# Side-chain replacements in a minibinder against a bacterial peroxiredoxin

The target is a bacterial thioredoxin-dependent peroxiredoxin, an enzyme that reduces peroxides.

Target sequence: MSLATELQAVTENVRQQAPENVFTTMEAATAKLAATGITDQALQTGQTMPDFELPDATGKSVSSSELRAKGLLLISFYRGNWCPYCNLELQALQARLDDIAALGATLVAISPESPDQSLTTQEKFDLKFPVLTDTGNQVARQFGLVFTLDESLRPIYNNFGIDITTHNGDQSFELPVPATYLVAADGTVLNHFVDVDYRERLAPETALAWLQAAQ

The site is largely helical, with contributions from two loops, and it mixes hydrophobic side chains with polar ones. Against it sits a helical minibinder of 65 residues.

Starting binder sequence: MTYEEAIKKLASMDDLDEGRAFLKENFDLLRENAGDDKEMRQDLWQGWMMKSDFAYFLKKLKAAQ

Modelled complex:
């Protein structure tokens, strides 16, 4: 089953369980975010990636420049383990991890979730790639991916048991737009995927095609 | 069925498909009685949504018994 089909199934489950106003509110918030132009302002293919140093789930510091020295770097920005779309994407990437590695790339995932939550994400899905904590969305902001969760969605999230500020340890309600970046050893962005619709994710097959083209 | 009985029954189940069906059937009871326990409310919601999330949730419930 493709990631796209699995993502659609999640949306259908929400439709069956959630009131109709949830979808209209989500659509309005997505349209409002699109109107900011954030996808054009985010880091683009052809630009140079800002380097970072972030802790992994065990607290070990991971340097982007050291990762790039090994070859291609594939970066997945995700929102948190409270997001079923993020969870499906991470699992789909895990299922292709050996193929990614065989093409000379290191995969890392980045989110604002607290270190304890990053560890939970890694354990929950048995992820064998680094899951990095970007406290306060500092790296995501350098990539131009940061937005503030629309106020209209906050009661909806609370009703689902999603407490963004407790989850992230950050009072800002800020989240990254989910994104995938392929970065060359010299720091050049070779490809990017950024979509304001948080239900859309890069297919792992497309990520592999990017890697193949970069050989 | 009481909240405590539903939690104990769910924690006793070994089959993920049957356990997830039980969660779905009793979702309103479990969620309403979880109250201010945000972690439980999130686990119930995600377990309803995703089989892999349910498997992790069930593992946590069993460990807590």
């Amino acid at each position: 089953m493709s990631l796209a089909t699995e993502l659609q199934a999640v949306t259908e489950n929400v439709r069956q369980q959630a009131p109709e106003n949830v979808f209209t509110t989500m659509e309005a918030a997505t349209a409002k975010l699109a109107a900011t132009g954030i996808t054009d302002q985010a880091l683009q293919t052809g630009q140079t990636m800002p380097d970072f140093e972030l802790p992994d789930a065990t607290g070990k510091s991971v340097s982007s420049s050291e990762l790039r020295a090994k070859g291609l770097l594939l970066i997945s920005f995700y929102r948190g383990n409270w997001c079923p779309y993020c969870n499906l994407e991470l699992q789909a990437l895990q299922a292709r991890l050996d193929d990614i590695a065989a093409l000379g790339a290191t995969l890392v995932a980045i989110s604002p979730e607290s270190p304890d939550q990053s560890l939970t994400t890694q354990e929950k899905f048995d992820l064998k790639f680094p899951v990095l904590t970007d406290t306060g969305n500092q790296v995501a902001r350098q990539f131009g991916l940061v937005f503030t969760l629309d106020e209209s969605l906050r009661p909806i999230y609370n009703n689902f048991g999603i407490d963004i500020t407790t989850h992230n340890g950050d009072q800002s309600f800020e989240l990254p737009v989910p994104a995938t970046y392929l970065v060359a050893a010299d720091g050049t962005v070779l490809n990017h995927f950024v979509d304001v619709d948080y239900r859309e994710r890069l297919a792992p097959e497309t990520a592999l095609a990017w890697l193949q083209a970069a050989q | 069925m009481t909240y405590e009985e539903a939690i104990k029954k769910l924690a006793s189940m070994d089959d993920l498909d049957e356990g997830r069906a039980f969660l779905k059937e009793n979702f309103d009871l479990l969620r309403e009685n979880a109250g201010d326990d945000k972690e439980m409310r999130q686990d119930l919601w995600q377990g309803w949504m995703m089989k892999s999330d349910f498997a992790y949730f069930l593992k946590k419930l069993k460990a807590a018994q």

The binder's third helix lies across target Val10, Asn13, Val14 and Gln17, and also reaches Trp82 and the stretch from Asn159 to Asp163. Its second helix meets target Gln17, Asn159 and Phe160, while its fourth faces Asn87, Gln91, Lys124 and Phe125.

All structures and outcomes here are computed rather than measured. Each trial makes one or two replacements in the template, meaning the best design so far, and is compared with it.

## 1. Q46V and D53M

Predicted binding strength for the variant with Q46V and D53M is lower than for the template. In the template, binder Gln46 lies against target Trp82 and hydrogen-bonds to the backbone of Asn81 and Trp82. Binder Asp53 makes a hydrogen bond to target Asn87 and a salt bridge to Lys124. Neither new side chain can make such bonds, which may explain the decline, but the variant cannot be placed reliably on the target. The template stays.

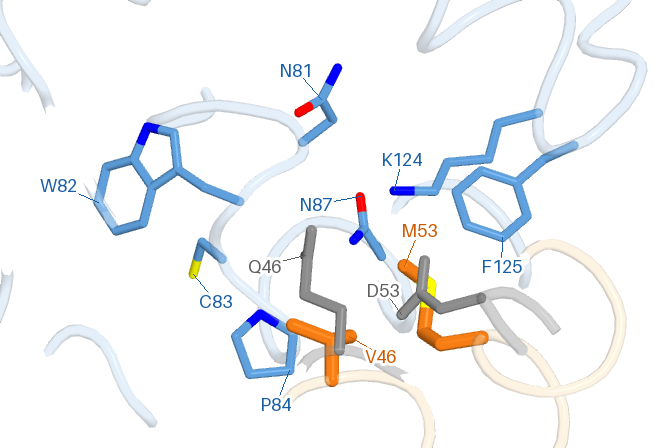
D53M and Q46V near target Asn81, Trp82, Asn87 and Lys124, with old side chains in gray, new ones in orange and target residues in blue. The close-ups each come from a single predicted structure, whose polar contacts are dashed; the discussion ignores those that don't recur across predictions.

## 2. R41Y

If R41Y goes ahead, the variant is expected to match the template as a binder. Arg41, on the binder's third helix, hydrogen-bonds to the backbone of target Asn159, whereas tyrosine rests against Gly161. Binder Gln46 also gains a hydrogen bond to target Lys124. The exchange appears to be about even, and it is not carried forward.

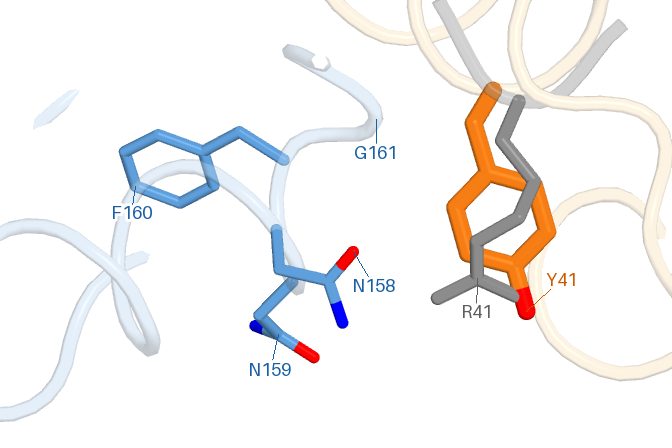
R41Y beside target Asn159, Phe160 and Gly161.

## 3. M49L

With M49L, affinity for the target is predicted to increase greatly. Met49, at the end of the binder's third helix, touches target Val10, Asn13 and Val14. Leucine keeps the latter two contacts and the backbone hydrogen bond to Asn13, and it adds target Pro84.

Nearby, binder Met50 picks up target Val10, and binder Trp48 reaches target Gln16 and bonds to the Asn13 backbone, although binder Gln46 loses its bond to target Trp82. Leucine is branched and less flexible than methionine, so it plausibly fits this mostly nonpolar patch more snugly. This variant becomes the template.

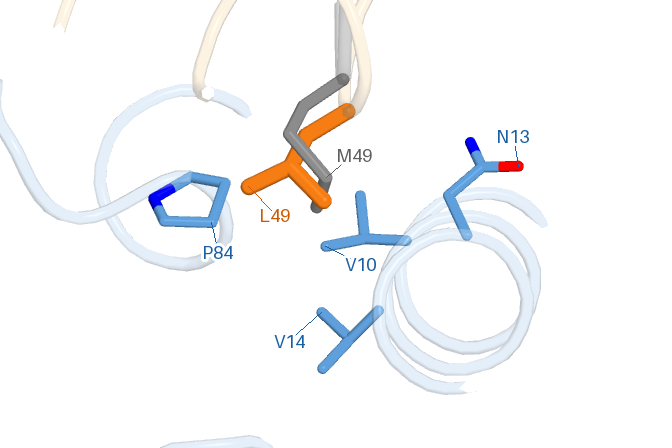
M49L among target Val10, Asn13, Val14 and Pro84.

## 4. F27N and D28T

Modelled binding with F27N and D28T is weaker than for the template. Both lie on the binder's second helix, near target Gln17. Asn27 hydrogen-bonds to that glutamine where the phenyl ring lay against it, and Thr28 loses the aspartate's marginal contact. Binder Arg41 also trades a bond to target Asn159 for one to the Asn158 backbone. A hydrogen bond that competes with water may be poor compensation for the ring's packing, though either replacement could be responsible. Neither is kept.

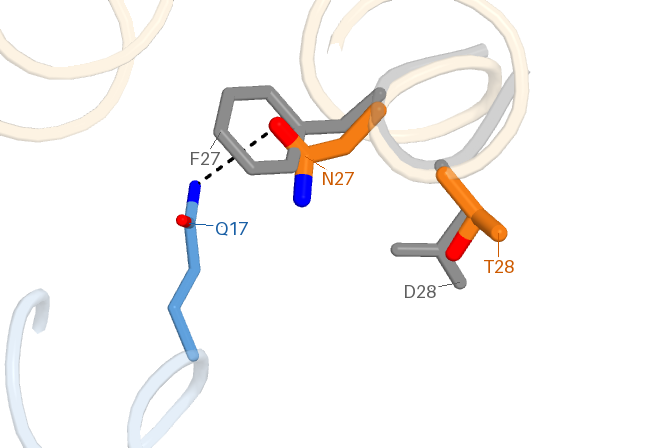
F27N and D28T beside target Gln17.

## 5. R31F and W48Y

If R31F and W48Y are made together, the variant is predicted to outperform the template. On the binder's second helix, Arg31 currently hydrogen-bonds to target Gln17, while Phe31 instead packs against target Phe160. On the third helix, Tyr48 retains tryptophan's packing against target Asn13 and Gln17, but loses the Gln16 contact and the bond to the Asn13 backbone.

Binder Asp28 now bonds to target Gln17, and binder Gln42 gains contact with target Trp82 and a main-chain hydrogen bond to Phe160. Binder Tyr56 loses touch with target Thr120. The new aromatic pairing is an attractive explanation, but the trial does not separate the two replacements. Both enter the template.

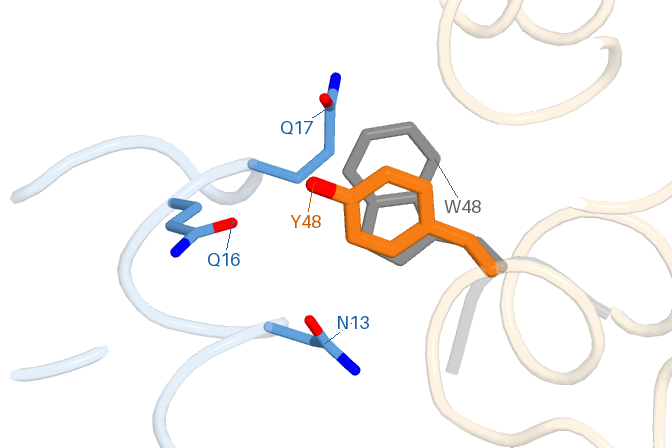
W48Y beside target Asn13, Gln16 and Gln17.

## 6. W45V

In the event of W45V, computed affinity decreases. From the binder's third helix, Trp45 spans target Val14, Gln17 and Phe160, bridging two segments of the site. Valine reaches only Phe160, and binder Leu49 loses a contact it makes with target Val10 in the current template. Binder Gln46 regains its bond to the target Trp82 backbone, but that apparently cannot replace the broad indole surface. Trp45 stays.

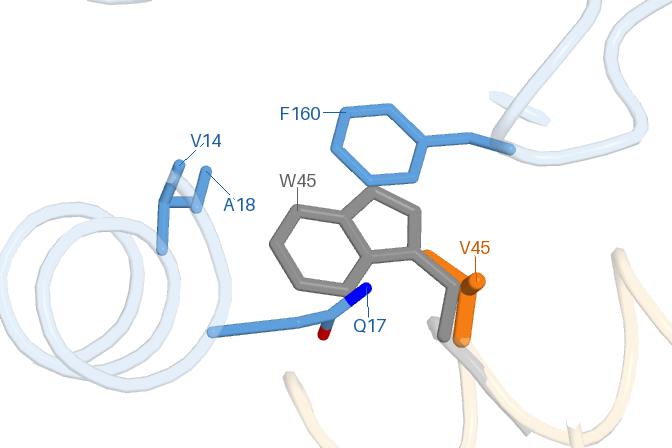
W45V near target Val14, Gln17 and Phe160.

## 7. D53P

Predicted binding strength for the D53P variant is far lower than for the template. Proline touches target Phe125, but gives up the hydrogen bond to Asn87 and the salt bridge to Lys124. Again, binder Leu49 loses target Val10 while binder Gln46 gains the bond to target Trp82. Lacking an amide hydrogen, proline may also disturb the binder's fourth helix, so the lost polar contacts need not account for the whole cost. The template is unchanged.

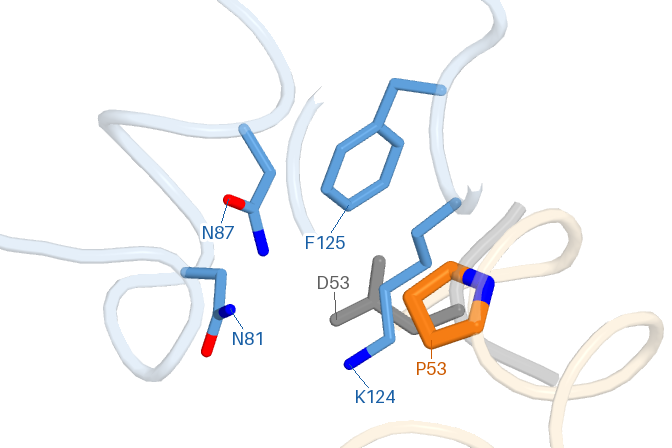
D53P near target Asn87, Lys124 and Phe125.

## 8. K24R and M50T

With K24R and M50T in place, the variant is expected to bind better than the template. Lys24, on the binder's second helix, hydrogen-bonds to target Asn13, and arginine's wider guanidinium group reaches both Asn13 and Gln16. In the loop after the third helix, binder Met50 touches target Val10, Pro84, Asn87 and Leu88, of which threonine keeps only Leu88. Binder Asp53 packs less against target Lys124 but retains the salt bridge.

The added hydrogen bond may outweigh the lost packing, or a small polar residue may suit the loop. Neither replacement can be credited alone, and both are carried forward.

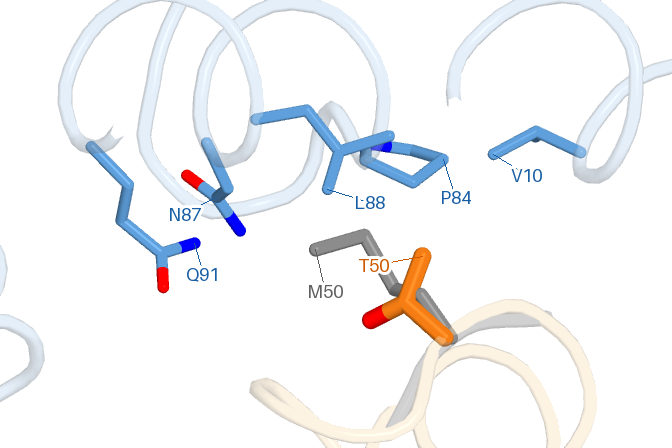
M50T near target Val10, Pro84, Asn87 and Leu88.

## 9. R41L and L49K

With R41L and L49K, affinity is predicted to fall sharply. The variant has no dependable modelled placement, so only the old contacts offer clues. Leucine cannot reproduce binder Arg41's hydrogen bonds to target Asn159, and lysine puts a charge where binder Leu49 nestles among target Val10, Val14 and Pro84. Since position 41 tolerates tyrosine, that charge is the likelier cause. Both replacements are dropped.

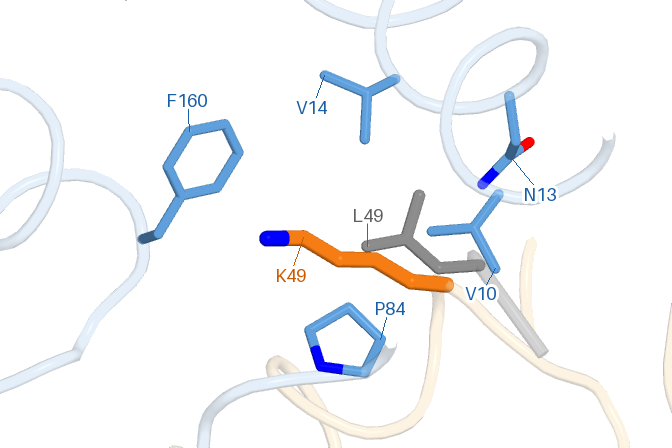
L49K among target Val10, Asn13, Val14, Pro84 and Phe160.

## 10. Q46N and D53L

Computed binding for the Q46N and D53L variant is weaker than for the template. Shorter by one methylene, binder Asn46 loses the bond to the target Asn81 backbone and only grazes Trp82 and Pro84. Binder Leu53 contacts target Pro84, Asn87, Lys124 and Phe125, but makes neither of aspartate's polar interactions. New hydrogen bonds from binder Gln42 and Tyr48, to target Gly161 and Gln17 respectively, do not rescue the variant. Packing may be a poor substitute for charge at position 53, though Q46N could contribute. The template stands.

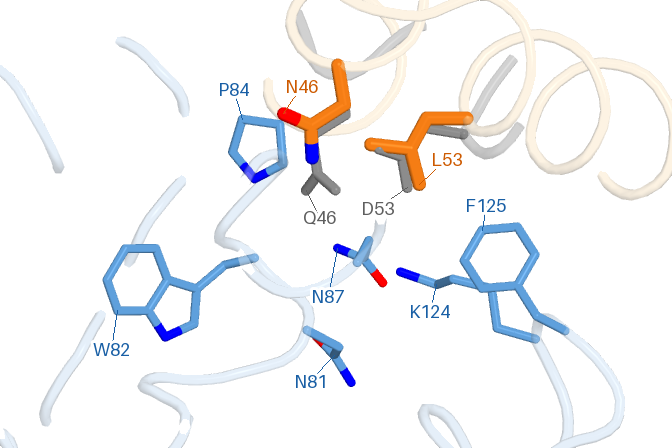
D53L and Q46N near target Asn81, Trp82, Asn87 and Lys124.

## 11. Q46M and A55D

If Q46M and A55D go ahead, the variant is predicted to bind about as well as the template. Binder Met46 gives up the bond to target Asn81, stays against Trp82 and adds Pro84. Position 55, on the binder's fourth helix, makes no lasting target contact as either residue. Nonpolar packing seems able to stand in for the hydrogen bond at position 46. Neither replacement is adopted.

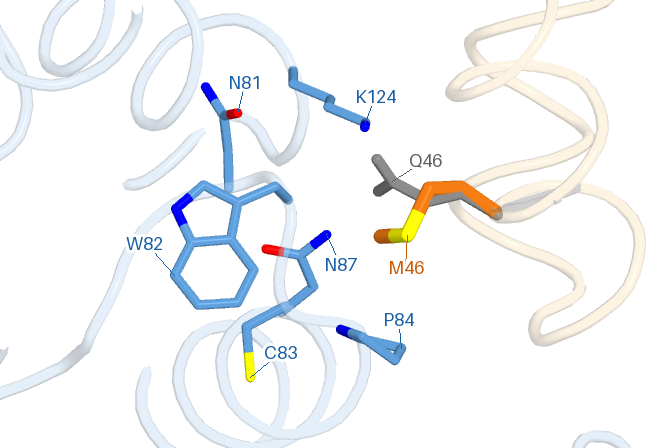
Q46M beside target Asn81, Trp82 and Pro84.

## 12. Y56H

In the event of Y56H, predicted affinity stays about where it is. From the binder's fourth helix, either ring lies against target Lys124, which suggests that the smaller one covers enough of the lysine. The template keeps Tyr56.

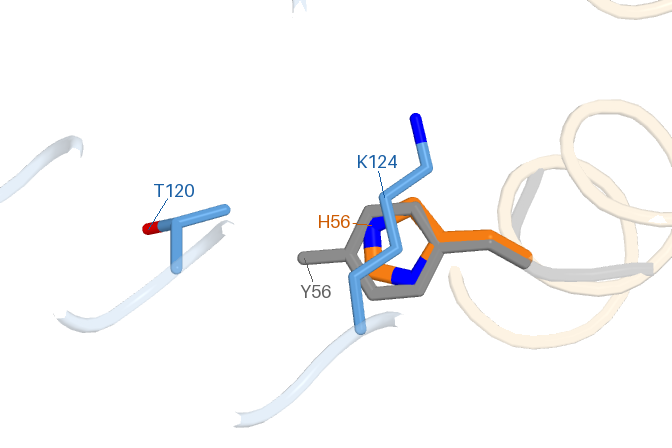
Y56H near target Thr120 and Lys124.

## 13. L49H and Y56I

Modelled binding strength with L49H and Y56I is far below the template's. Binder His49 touches the same four target residues as leucine, but loses the backbone hydrogen bond to Asn13. Binder Ile56 keeps target Lys124 and adds Phe125. Elsewhere, binder Gln42 loses its main-chain bond to target Phe160, while binder Tyr48 gains a bond to target Gln17. A flat, polar imidazole probably sits badly in the patch that suits leucine, although Y56I is not tested alone. Neither is kept.

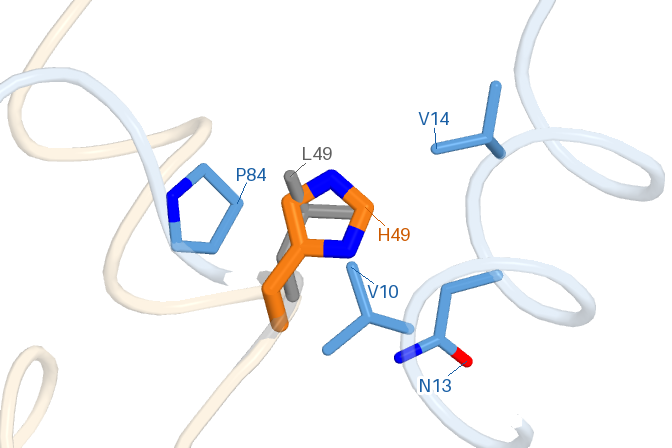
L49H among target Val10, Asn13, Val14 and Pro84.

## 14. F31H

If F31H is made, the variant is expected to roughly equal the template as a binder. Histidine preserves the contact with target Phe160 and adds a hydrogen bond to the Asn159 backbone. That bond may simply repay the cost of stripping water from a more polar ring. Phe31 remains in the template.

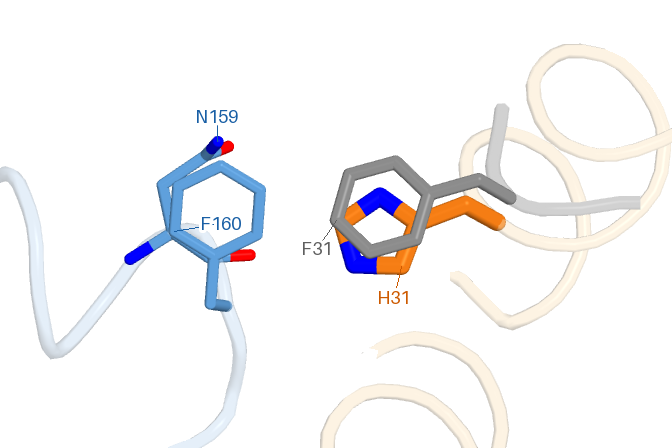
F31H beside target Asn159 and Phe160.

## 15. Q42M and Q46L

With Q42M and Q46L, computed affinity hardly moves. Binder Met42 keeps the main-chain bond to target Phe160 and the contact with Gly161, and adds Trp82 and Ile162. Binder Leu46 stays against target Trp82 and exchanges the Asn81 bond for contact with Pro84, much as methionine does. The extra packing brings no evident net benefit, and the template is retained.

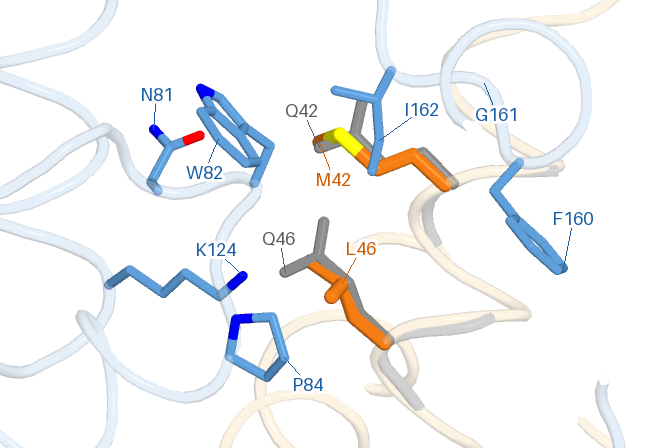
Q42M and Q46L near target Trp82, Pro84, Phe160, Gly161 and Ile162.

## 16. R41K

Predicted binding strength for the R41K variant is level with the template. Lysine keeps the positive charge and the hydrogen bond to the backbone of target Asn159, losing only arginine's second bond to that residue. The second bond thus appears dispensable. The template keeps Arg41.

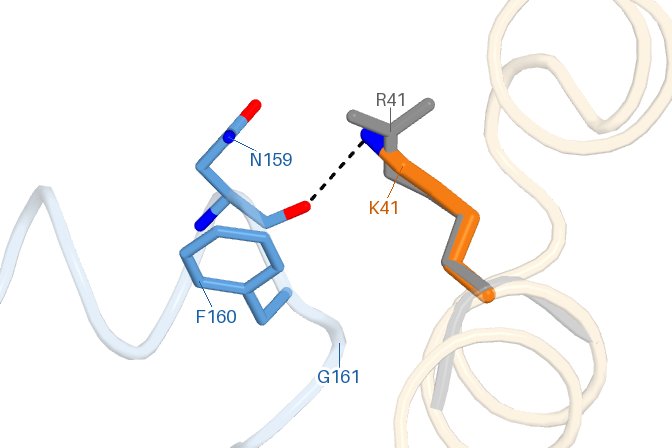
R41K beside target Asn159, Phe160 and Gly161.

## 17. R24I and D53L

If R24I and D53L go ahead, the template is predicted to be much the better binder. Binder Ile24 makes no consistent contact where arginine bonded to target Asn13 and Gln16. Binder Leu53 rests against target Pro84 and Phe125, without the bonds to Asn87 and Lys124. Binder Gln46 gains hydrogen bonds to target Asn87 and the Trp82 backbone, but stops packing against Trp82. Removing polar anchors from two separate parts of the interface may explain the size of the loss. Neither replacement is taken up.

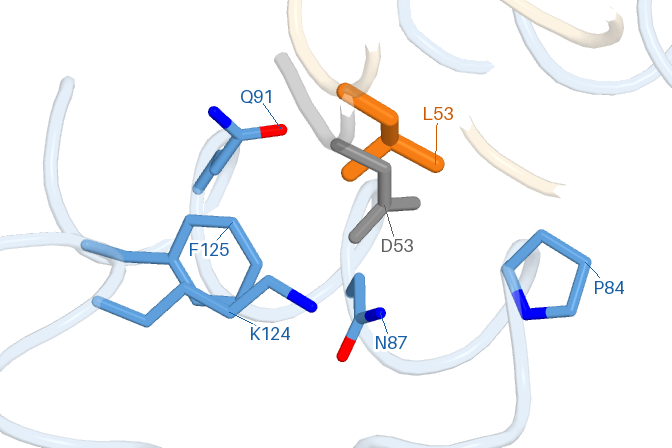
D53L near target Pro84, Asn87, Lys124 and Phe125.

## The final design and what the target wants

The best design carries M49L, R31F, W48Y, K24R and M50T. It is predicted to bind far better than the starting design, and its interface is modelled with confidence.

Final binder sequence: MTYEEAIKKLASMDDLDEGRAFLRENFDLLFENAGDDKEMRQDLWQGYLTKSDFAYFLKKLKAAQ

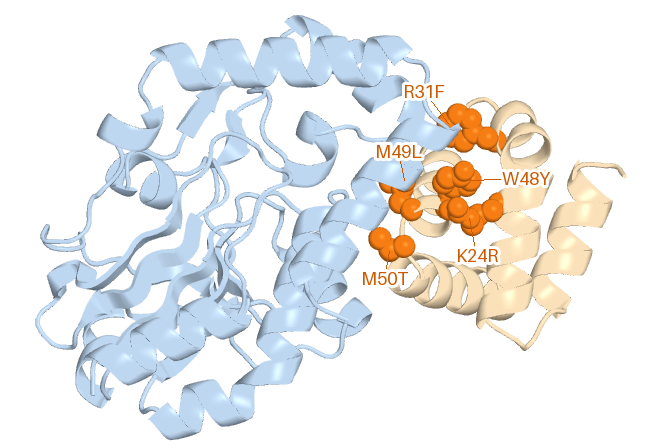
The whole final complex, with the target in pale blue, the binder in pale orange and side chains that differ from the start as orange spheres.

The predictions favor a hydrophobic center on the binder's third helix, with Leu49 against target Val10, Val14 and Pro84, and a large aromatic, Trp45, spanning target Val14, Gln17 and Phe160. Single replacements support both choices. On the fourth helix they favor Asp53, bonded to target Asn87 and Lys124, since every variant without it fares worse.

Paired replacements give less direct support for binder Arg24 at target Asn13 and Gln16, Phe27 and Tyr48 at target Gln17, and Thr50 at target Leu88. The same holds for a ring at binder position 31 against target Phe160, where phenylalanine and histidine serve about equally. There is more latitude at binder positions 41 (arginine, lysine or tyrosine), 42 (glutamine or methionine), 46 (glutamine, methionine or leucine) and 56 (tyrosine or histidine).

The predictions argue against a small side chain at binder position 45 and proline at 53. On the evidence of paired replacements, they also disfavor charged or polar residues at 49, and trading the polar anchors at 24 and 53 for hydrophobic side chains.